# Designing an antibody Fv against SdhE

The target is SdhE from Gammaproteobacteria, an assembly factor that helps attach FAD to succinate dehydrogenase. Its site combines helices and loops, with charged side chains beside hydrophobic patches.

Target sequence: MMGSAETGRLRWRCRRGMRELDVVLVRYLERDWPTAPAAERAAFGELLERQDPEVNALVFGGLDPQDEALARVLECLRRPT

Starting design: VH: QVQLVQSGAEMKKPGASVKVSCKASGYSLLGQLIHWVRQAPGQGLEWMGWILPLFDITNYAQKFQDWVTMTRDTSINTAYMELRLRSDDTAVYYCAREQRNYYGDESYDWGQGTLVTVSS VL: DIQMTQSPSFLSASVGDRVTITCRASQGIGDDVAWYQQKPGKAPKLLIYADGKLERGVPSRFGGSGSGTEFTLTISSLQPEDFATYYCQQNDVFTWTFGPGTKVEIK

Folding the sequences together gives this model.
């Protein structure tokens, strides 16, 4: 509950307009982000600042991550239920 | 033309399971979000959850958490909803695709529905 | 969980009438609201999305509006084919919730 303003802002930034992308980003924010290491939280925040075509390519394939923290974030986004 | 075609009506007894299929034509299910919704006779629409077939990611409504399983077979472009049935699970079960582009335009494609009747 | 309510539950109207259906969310949902029409034996049909945008092929007599927690569907001049049940829906990224429905009947 506390931290709702920050989480609410991040949740809003997860809404890219493409529904498939939006659900995996929101899932990470709710499931993984609360216990993620600082480097991975930073990488996720930076991911949300990129343009939608690049975010889509990183998440769904077609562009490889440039660093290990982002790579670990993407693995979590893609992890089956 | 995008189309979702569901499997035919089923008659089952309580305690049995049913597996309803939802086959897409005109596009690949892999990058699509597929919802399942049911409607008991004379009742409203009840959301059950969604699957993202590409990553095999699911999100179930709390009511259905331990009763429903959503799966897919990407080789035949088909999503599935499996439910362990109780006597009050008689309903029409729908699959629906939610699509939204970067500009916020939305569209939804609904399957024709599958009647599942549960009787002793 | 977001709850959605609708009023009225039933509506009796004549061809040519202006019809208004109201939907209320238990918390603010921005413009994450859609409206559906359903006829017996058919799947729901999307009419309005994102609060007020008409789906392709939907007649201009249908309109949506609202904000925050209160939303309306309006049919400006009811036609014979409009006798159906109407549902509102919140469609936040992660979940869907439907209102209980409003049945529109011929007077």
């Amino acid at each position: 509950m506390m931290g709702s303003a920050e989480t609410g802002r991040l949740r809003w930034r997860c809404r890219r307009g493409m529904r498939e992308l939006d659900v995996v980003l929101v899932r990470y924010l709710e499931r993984d982000w609360p216990t993620a290491p600082a480097a991975e939280r930073a990488a996720f925040g930076e991911l949300l600042e990129r343009q939608d075509p690049e975010v889509n390519a990183l998440v769904f394939g077609g562009l490889d991550p440039q660093d290990e923290a982002l790579a670990r974030v993407l693995e979590c986004l893609r992890r089956p239920t | 033309q995008v189309q979702l075609v569901q499997s035919g009506a089923e008659m089952k007894k309580p305690g049995a399971s049913v597996k309803v299929s939802c086959k897409a034509s005109g596009y690949s299910l892999l990058g699509q979000l597929i919802h399942w919704v049911r409607q008991a006779p004379g009742q409203g629409l009840e959301w059950m959850g969604w699957i993202l077939p590409l990553f095999d990611i699911t999100n179930y409504a709390q009511k259905f958490q331990d009763w429903v399983t959503m799966t897919r077979d990407t080789s035949i472009n088909t999503a599935y909803m499996e439910l362990r049935l109780r006597s009050d699970d008689t309903a029409v079960y729908y699959c629906a695709r939610e699509q939204r582009n970067y500009y916020g335009d939305e569209s939804y494609d609904w399957g024709q529905g599958t009647l599942v009747t549960v009787s002793s | 969980d977001i709850q959605m309510t609708q009023s009225p539950s039933f509506l009796s109207a004549s061809v040519g009438d202006r019809v208004t259906i109201t939907c209320r969310a238990s918390q603010g949902i921005g413009d994450d609201v859609a409206w559906y029409q359903q006829k017996p034996g058919k799947a729901p049909k999307l009419l309005i999305y994102a609060d007020g945008k008409l789906e392709r092929g939907v007649p201009s007599r249908f309109g949506g509006s609202g904000s925050g927690t209160e939303f309306t569907l309006t049919i400006s001049s009811l036609q014979p084919e409009d006798f159906a049940t109407y549902y509102c829906q919140q469609n936040d990224v992660f979940t869907w919730t439907f209102g209980p429905g409003t049945k529109v009947e011929i007077k």

Every structure and binding outcome here comes from computation rather than experiment. Binder residues carry HC (heavy chain) or LC (light chain); all others are the target's. Numbering is sequential along each chain.

Initially, HC Glu98 pairs with Arg19 and LC Asp32 with Arg15, while CDR-H2 and CDR-L3 together cover Val23, Val26 and Phe60. Each candidate modifies the working design, the best so far.

## 1. HC p.Leu52Ala/p.Tyr102Arg

Would these mutations give a better binder? No, a far worse one is predicted, and both are dropped.

HC Leu52 lies against Glu20, and HC Tyr102 against Met18 and Asp52. The candidate has no reliable pose; lost packing at either position could be responsible.

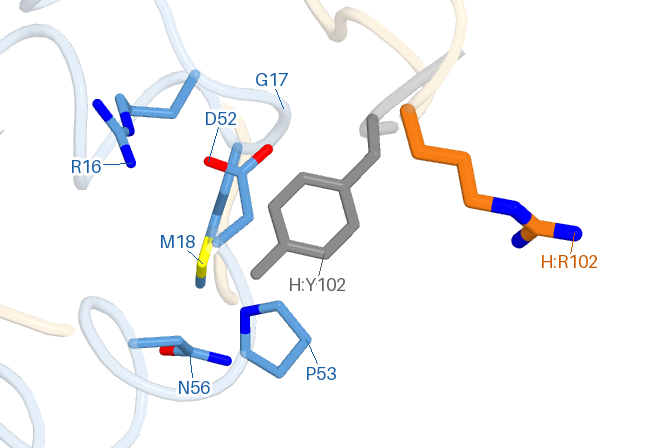
HC p.Tyr102Arg, old side chain gray and new orange, with target residues including Met18 and Asp52 in blue. Here and below, any dashes link polar atoms that lie close in one sampled model; the discussion ignores those that don't recur across predictions.

## 2. HC p.Gly31Ser

Is this candidate predicted to improve on the working design? Yes, and it is kept.

In CDR-H1, HC Gly31 only grazes Glu20; serine also brushes Phe60. Nearby, HC Leu33 gains packing and a backbone hydrogen bond with Glu20, suggesting that the less flexible serine steadies the loop.

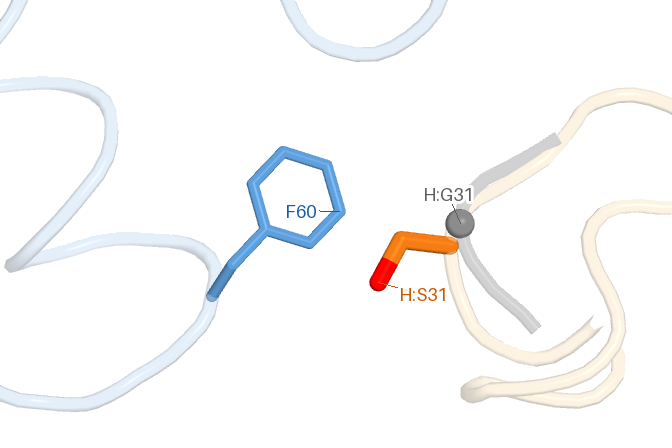
HC p.Gly31Ser beside Phe60.

## 3. HC p.Leu52Ser/p.Thr58Ala

How does this candidate bind compared with the working design? Far more weakly, by prediction, so it is discarded.

In CDR-H2, HC Leu52 lightly touches Glu20, Val24 and Phe60, and HC Thr58 makes a backbone hydrogen bond to Thr81. No dependable pose emerges afterward. Shrinking the leucine is again suspect, though never tested alone.

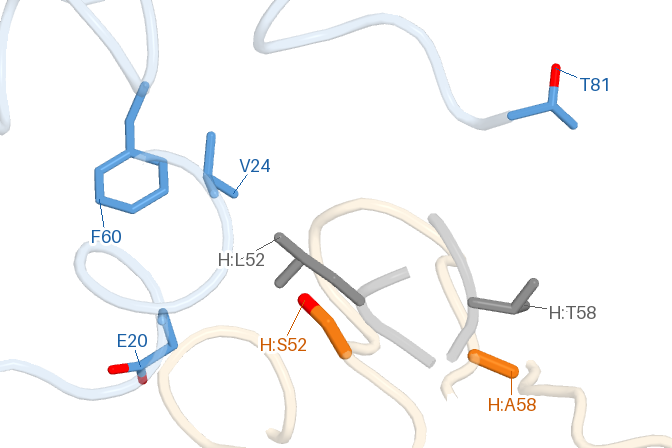
HC p.Leu52Ser/p.Thr58Ala with Glu20, Val24, Phe60 and Thr81.

## 4. HC p.Gln32Val/p.Leu33Tyr

Is this pair affinity-enhancing, affinity-reducing or neutral? Strongly affinity-reducing in the model; neither mutation stays.

HC Gln32 skims Glu20, while HC Leu33 nestles among Arg19, Glu20 and Val23. Tyrosine may be too bulky there, but the candidate cannot be placed with confidence.

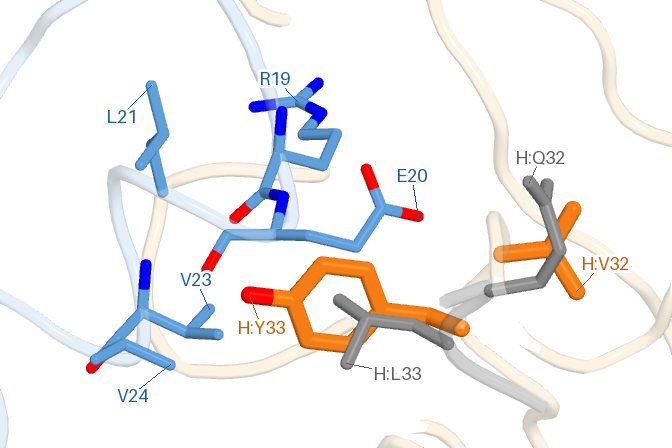
HC p.Gln32Val/p.Leu33Tyr laid onto the earlier design's pose, with Arg19, Glu20 and Val23.

## 5. HC p.Leu33Tyr/p.Arg100Glu

What happens to the favorability of binding? It is computed to fall sharply, and the pair is rejected.

HC Arg100 lies against Arg19 despite their like charges, so glutamate might seem helpful. Yet no trustworthy pose results. The recurring tyrosine may disrupt the contacts of HC Leu33, leaving the charge reversal's own effect unknown.

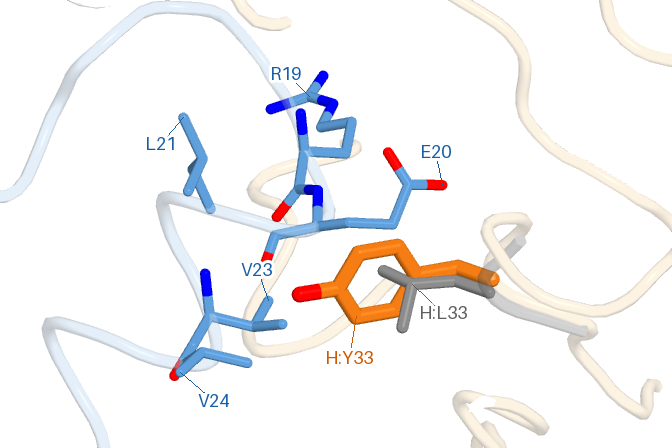
HC p.Leu33Tyr overlaid on the earlier design's pose, near Arg19, Glu20 and Val23.

## 6. HC p.Glu98Asp

Does this candidate bind more or less avidly? Less avidly, the prediction suggests, so glutamate stays.

Both CDR-H3 acids form a salt bridge with Arg19. However, HC Leu33 loses its Glu20 contacts and LC Asp32 its Arg19 bridge. The shorter side chain may shift the interface, at a cost that new bonds to Arg19 and Arg11 do not repay.

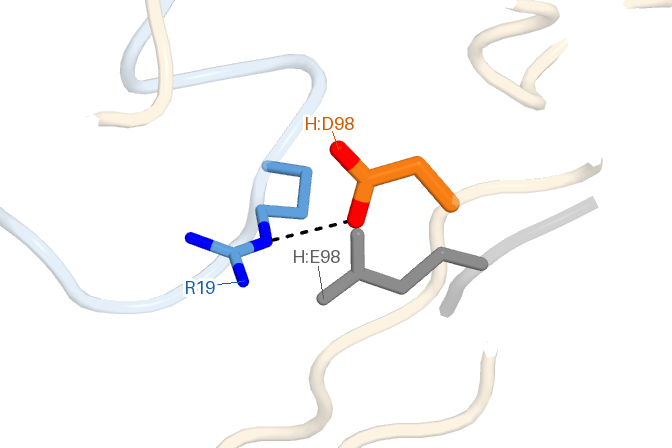
HC p.Glu98Asp beside Arg19.

## 7. HC p.Thr58Ser/LC p.Phe94Tyr

Would ordering this pair give a better binder? No, it is expected to be much worse and is set aside.

HC Ser58 loses the bond to Thr81, as does HC Asp56. LC Tyr94 meets Val26, Arg27 and Glu30, where phenylalanine touched Val23. Releasing the target's tail may matter, but neither mutation is isolated.

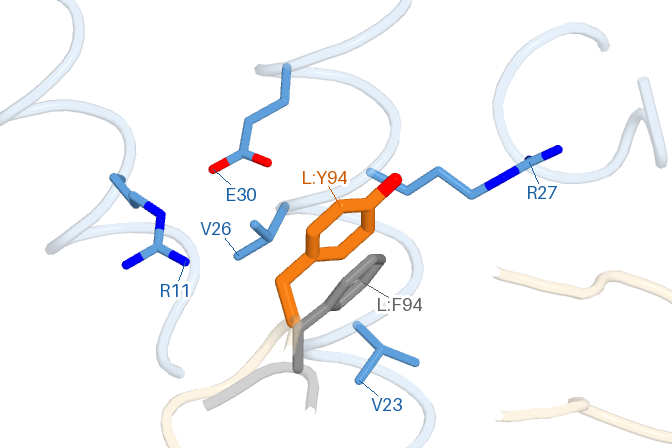
LC p.Phe94Tyr with Val23, Val26, Arg27 and Glu30.

## 8. HC p.Tyr102Phe/LC p.Trp96Phe

Is this pair a predicted improvement? Yes, and both mutations are carried forward.

In CDR-H3, HC Phe102 keeps tyrosine's contacts with Met18 and Asp52 and adds Arg16, Leu21 and Asn56. Without the hydroxyl, the ring may settle more snugly. LC position 96 makes no stable contact before or after, but could contribute indirectly.

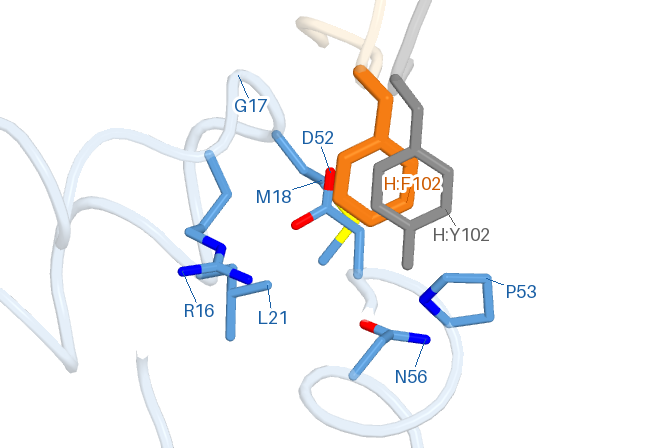
HC p.Tyr102Phe among Arg16, Met18, Leu21, Asp52 and Asn56.

## 9. HC p.Asp56Thr/LC p.Phe94Tyr

How does binding compare with the working design? It is modelled as weaker, so both are dropped.

HC Thr56 retains the backbone bond to Thr81, and LC Tyr94 still covers Val23, Val26 and Arg27. The losses lie elsewhere, including the HC Leu33 bond to Glu20 and HC Phe55 packing against Val24. The tyrosine, shared with candidate 7, is a possible cause.

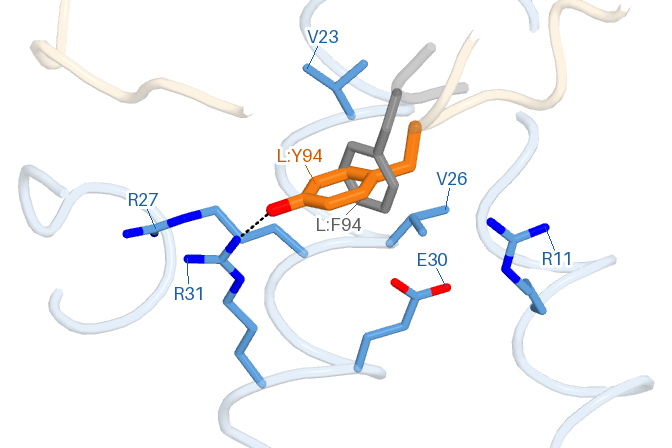
LC p.Phe94Tyr near Val23, Val26 and Arg27.

## 10. HC p.Gln32Asn

Does this mutation enhance affinity, reduce it or leave it alone? It enhances predicted affinity and joins the working design.

HC Gln32 scarcely reaches Glu20, whereas asparagine hydrogen-bonds to it, perhaps because the shorter amide is better aligned. Meanwhile, a backbone bond to Arg19 passes from LC Asn91 to LC Asp92, which loses its Arg15 bridge.

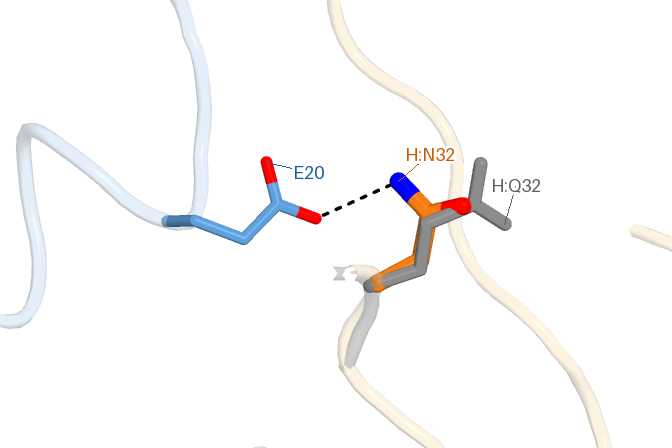
HC p.Gln32Asn beside Glu20.

## 11. HC p.Asn101Arg

How is the favorability of binding affected? It goes down in the model, so asparagine remains.

Either residue merely brushes Gly17 and Met18, but neighboring HC Arg100 loses its bonds to Gly17, Arg19 and Asp22. Extra positive charge near this arginine-rich stretch may unsettle CDR-H3.

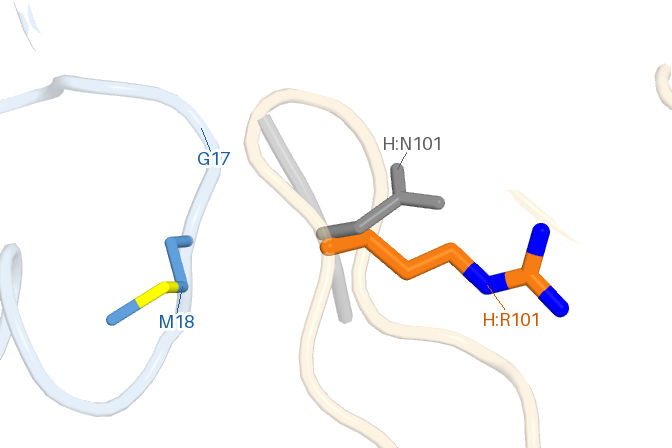
HC p.Asn101Arg with Gly17 and Met18.

## 12. LC p.Phe96Asp

Is binding now more or less avid? Apparently neither; predicted binding looks unchanged, and phenylalanine stays.

LC Phe96, by now resting against Arg19, gives way to a salt bridge with it. HC Leu33 and HC Arg100 lose hydrogen bonds, possibly cancelling the gain.

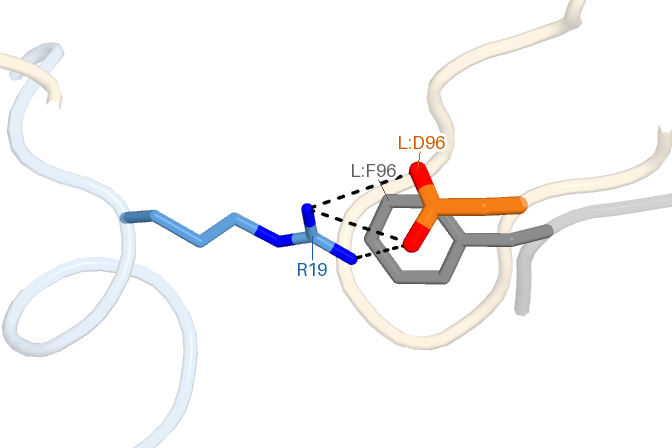
LC p.Phe96Asp beside Arg19.

## 13. HC p.Ser31Arg

Would this mutation give a better binder? No, a roughly equivalent one is predicted, so serine is retained.

HC Ser31 hardly contacts Glu20. Arginine forms a salt bridge with it, hydrogen-bonds to Asn56 and leans on Phe60. However, HC Asn32 and HC Leu33 lose their Glu20 bonds, suggesting an even trade.

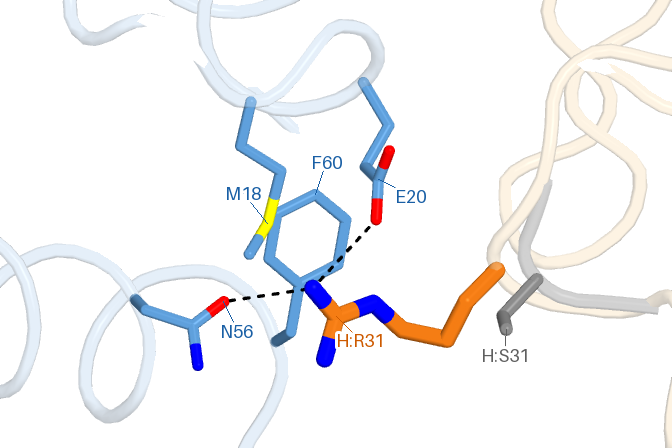
HC p.Ser31Arg with Met18, Glu20, Asn56 and Phe60.

## 14. LC p.Val33Leu

Is an improvement predicted here? No, the two are roughly equal, and valine stays.

Neither side chain at this CDR-L1 position steadily touches the target. Contacts with Val59, Arg19 and Arg15 appear elsewhere; why they bring no benefit is unclear.

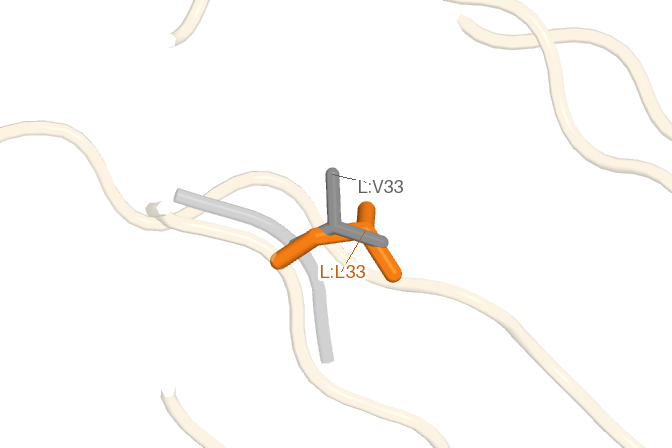
LC p.Val33Leu, with no target residue close enough to draw.

## 15. HC p.Arg100Lys/LC p.Val93Leu

How does this pair bind relative to the working design? About equally, by computation; it is not adopted.

HC Lys100 keeps the packing and backbone bond with Arg19 but loses Gly17 and Asp22. LC Leu93 still covers Arg15, Asp22, Val23 and Val26, without valine's backbone bond to Arg19. Preserved packing may explain the tolerance.

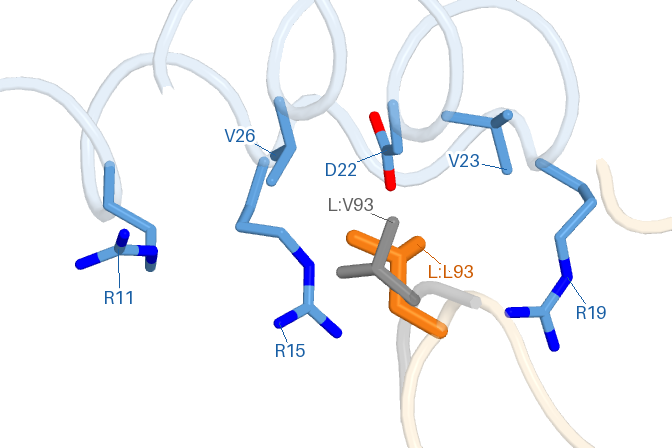
LC p.Val93Leu among Arg15, Arg19, Asp22, Val23 and Val26.

## 16. HC p.Asp56Trp

Is this mutation affinity-enhancing, affinity-reducing or neutral? Neutral in the prediction, so aspartate remains.

Both residues bond to Thr81 backbone to backbone, which probably explains why such different side chains are accepted.

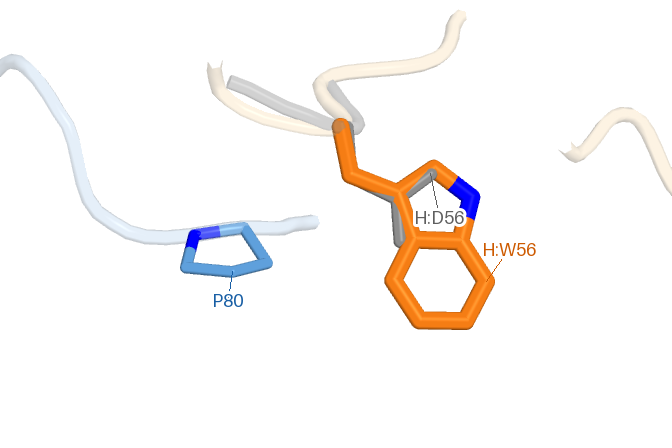
HC p.Asp56Trp near Pro80.

## 17. LC p.Val93Phe

What does this mutation do to the favorability of binding? It is predicted to drop steeply, and valine is kept.

LC Phe93 still touches Arg15, Asp22 and Val26 but loses Val23 and the backbone bond to Arg19. HC Leu33 also loses its Glu20 bond, and HC Arg100 its Asp22 bridge. Since leucine is tolerated in candidate 15, the rigid ring probably exceeds the available room.

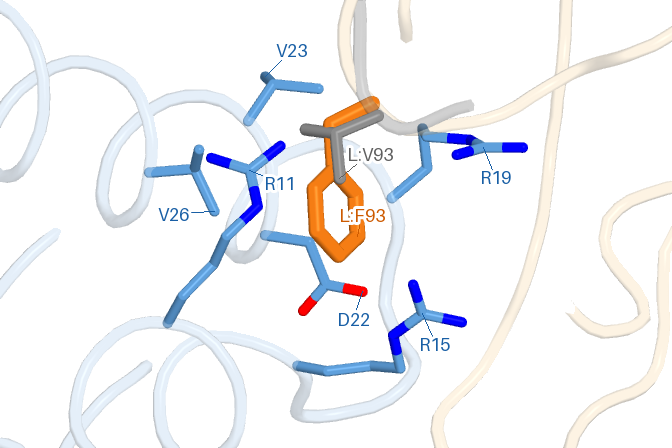
LC p.Val93Phe with Arg15, Arg19, Asp22, Val23 and Val26.

## What SdhE wants from a binder

The best design is candidate 10, carrying HC p.Gly31Ser/p.Gln32Asn/p.Tyr102Phe and LC p.Trp96Phe. It is predicted to bind far better than the start, with a confidently modelled interface.

Final design: VH: QVQLVQSGAEMKKPGASVKVSCKASGYSLLSNLIHWVRQAPGQGLEWMGWILPLFDITNYAQKFQDWVTMTRDTSINTAYMELRLRSDDTAVYYCAREQRNFYGDESYDWGQGTLVTVSS VL: DIQMTQSPSFLSASVGDRVTITCRASQGIGDDVAWYQQKPGKAPKLLIYADGKLERGVPSRFGGSGSGTEFTLTISSLQPEDFATYYCQQNDVFTFTFGPGTKVEIK

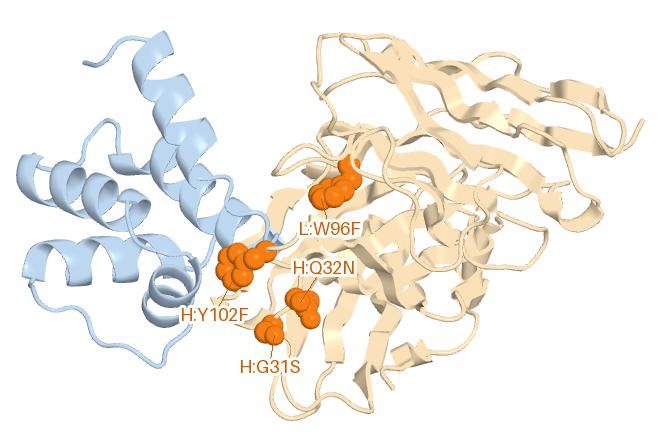
The final complex, target pale blue and binder pale orange, with side chains that differ from the start as orange spheres.

The predictions favor surrounding Arg19, with glutamate rather than aspartate at HC 98 and a long side chain, arginine or apparently lysine, at HC 100. Glu20 suits hydrogen bonds from HC Asn32 and the HC Leu33 backbone, with serine or arginine preferred to glycine at HC 31.

Hydrophobic packing borders these polar contacts: HC Phe102 by Met18 and Leu21, HC Leu54 and HC Phe55 on Phe60, and an aliphatic LC 93 with LC Phe94 over Val23 and Val26. Backbone bonds from HC 56 and HC 58 hold Thr81.

The predictions argue against phenylalanine at LC 93 and arginine at HC 101. From paired mutations only, they also discourage shrinking HC Leu52, changing HC Thr58, or placing tyrosine at HC 33 or LC 94. A new salt bridge offers little expected gain when existing hydrogen bonds are lost with it.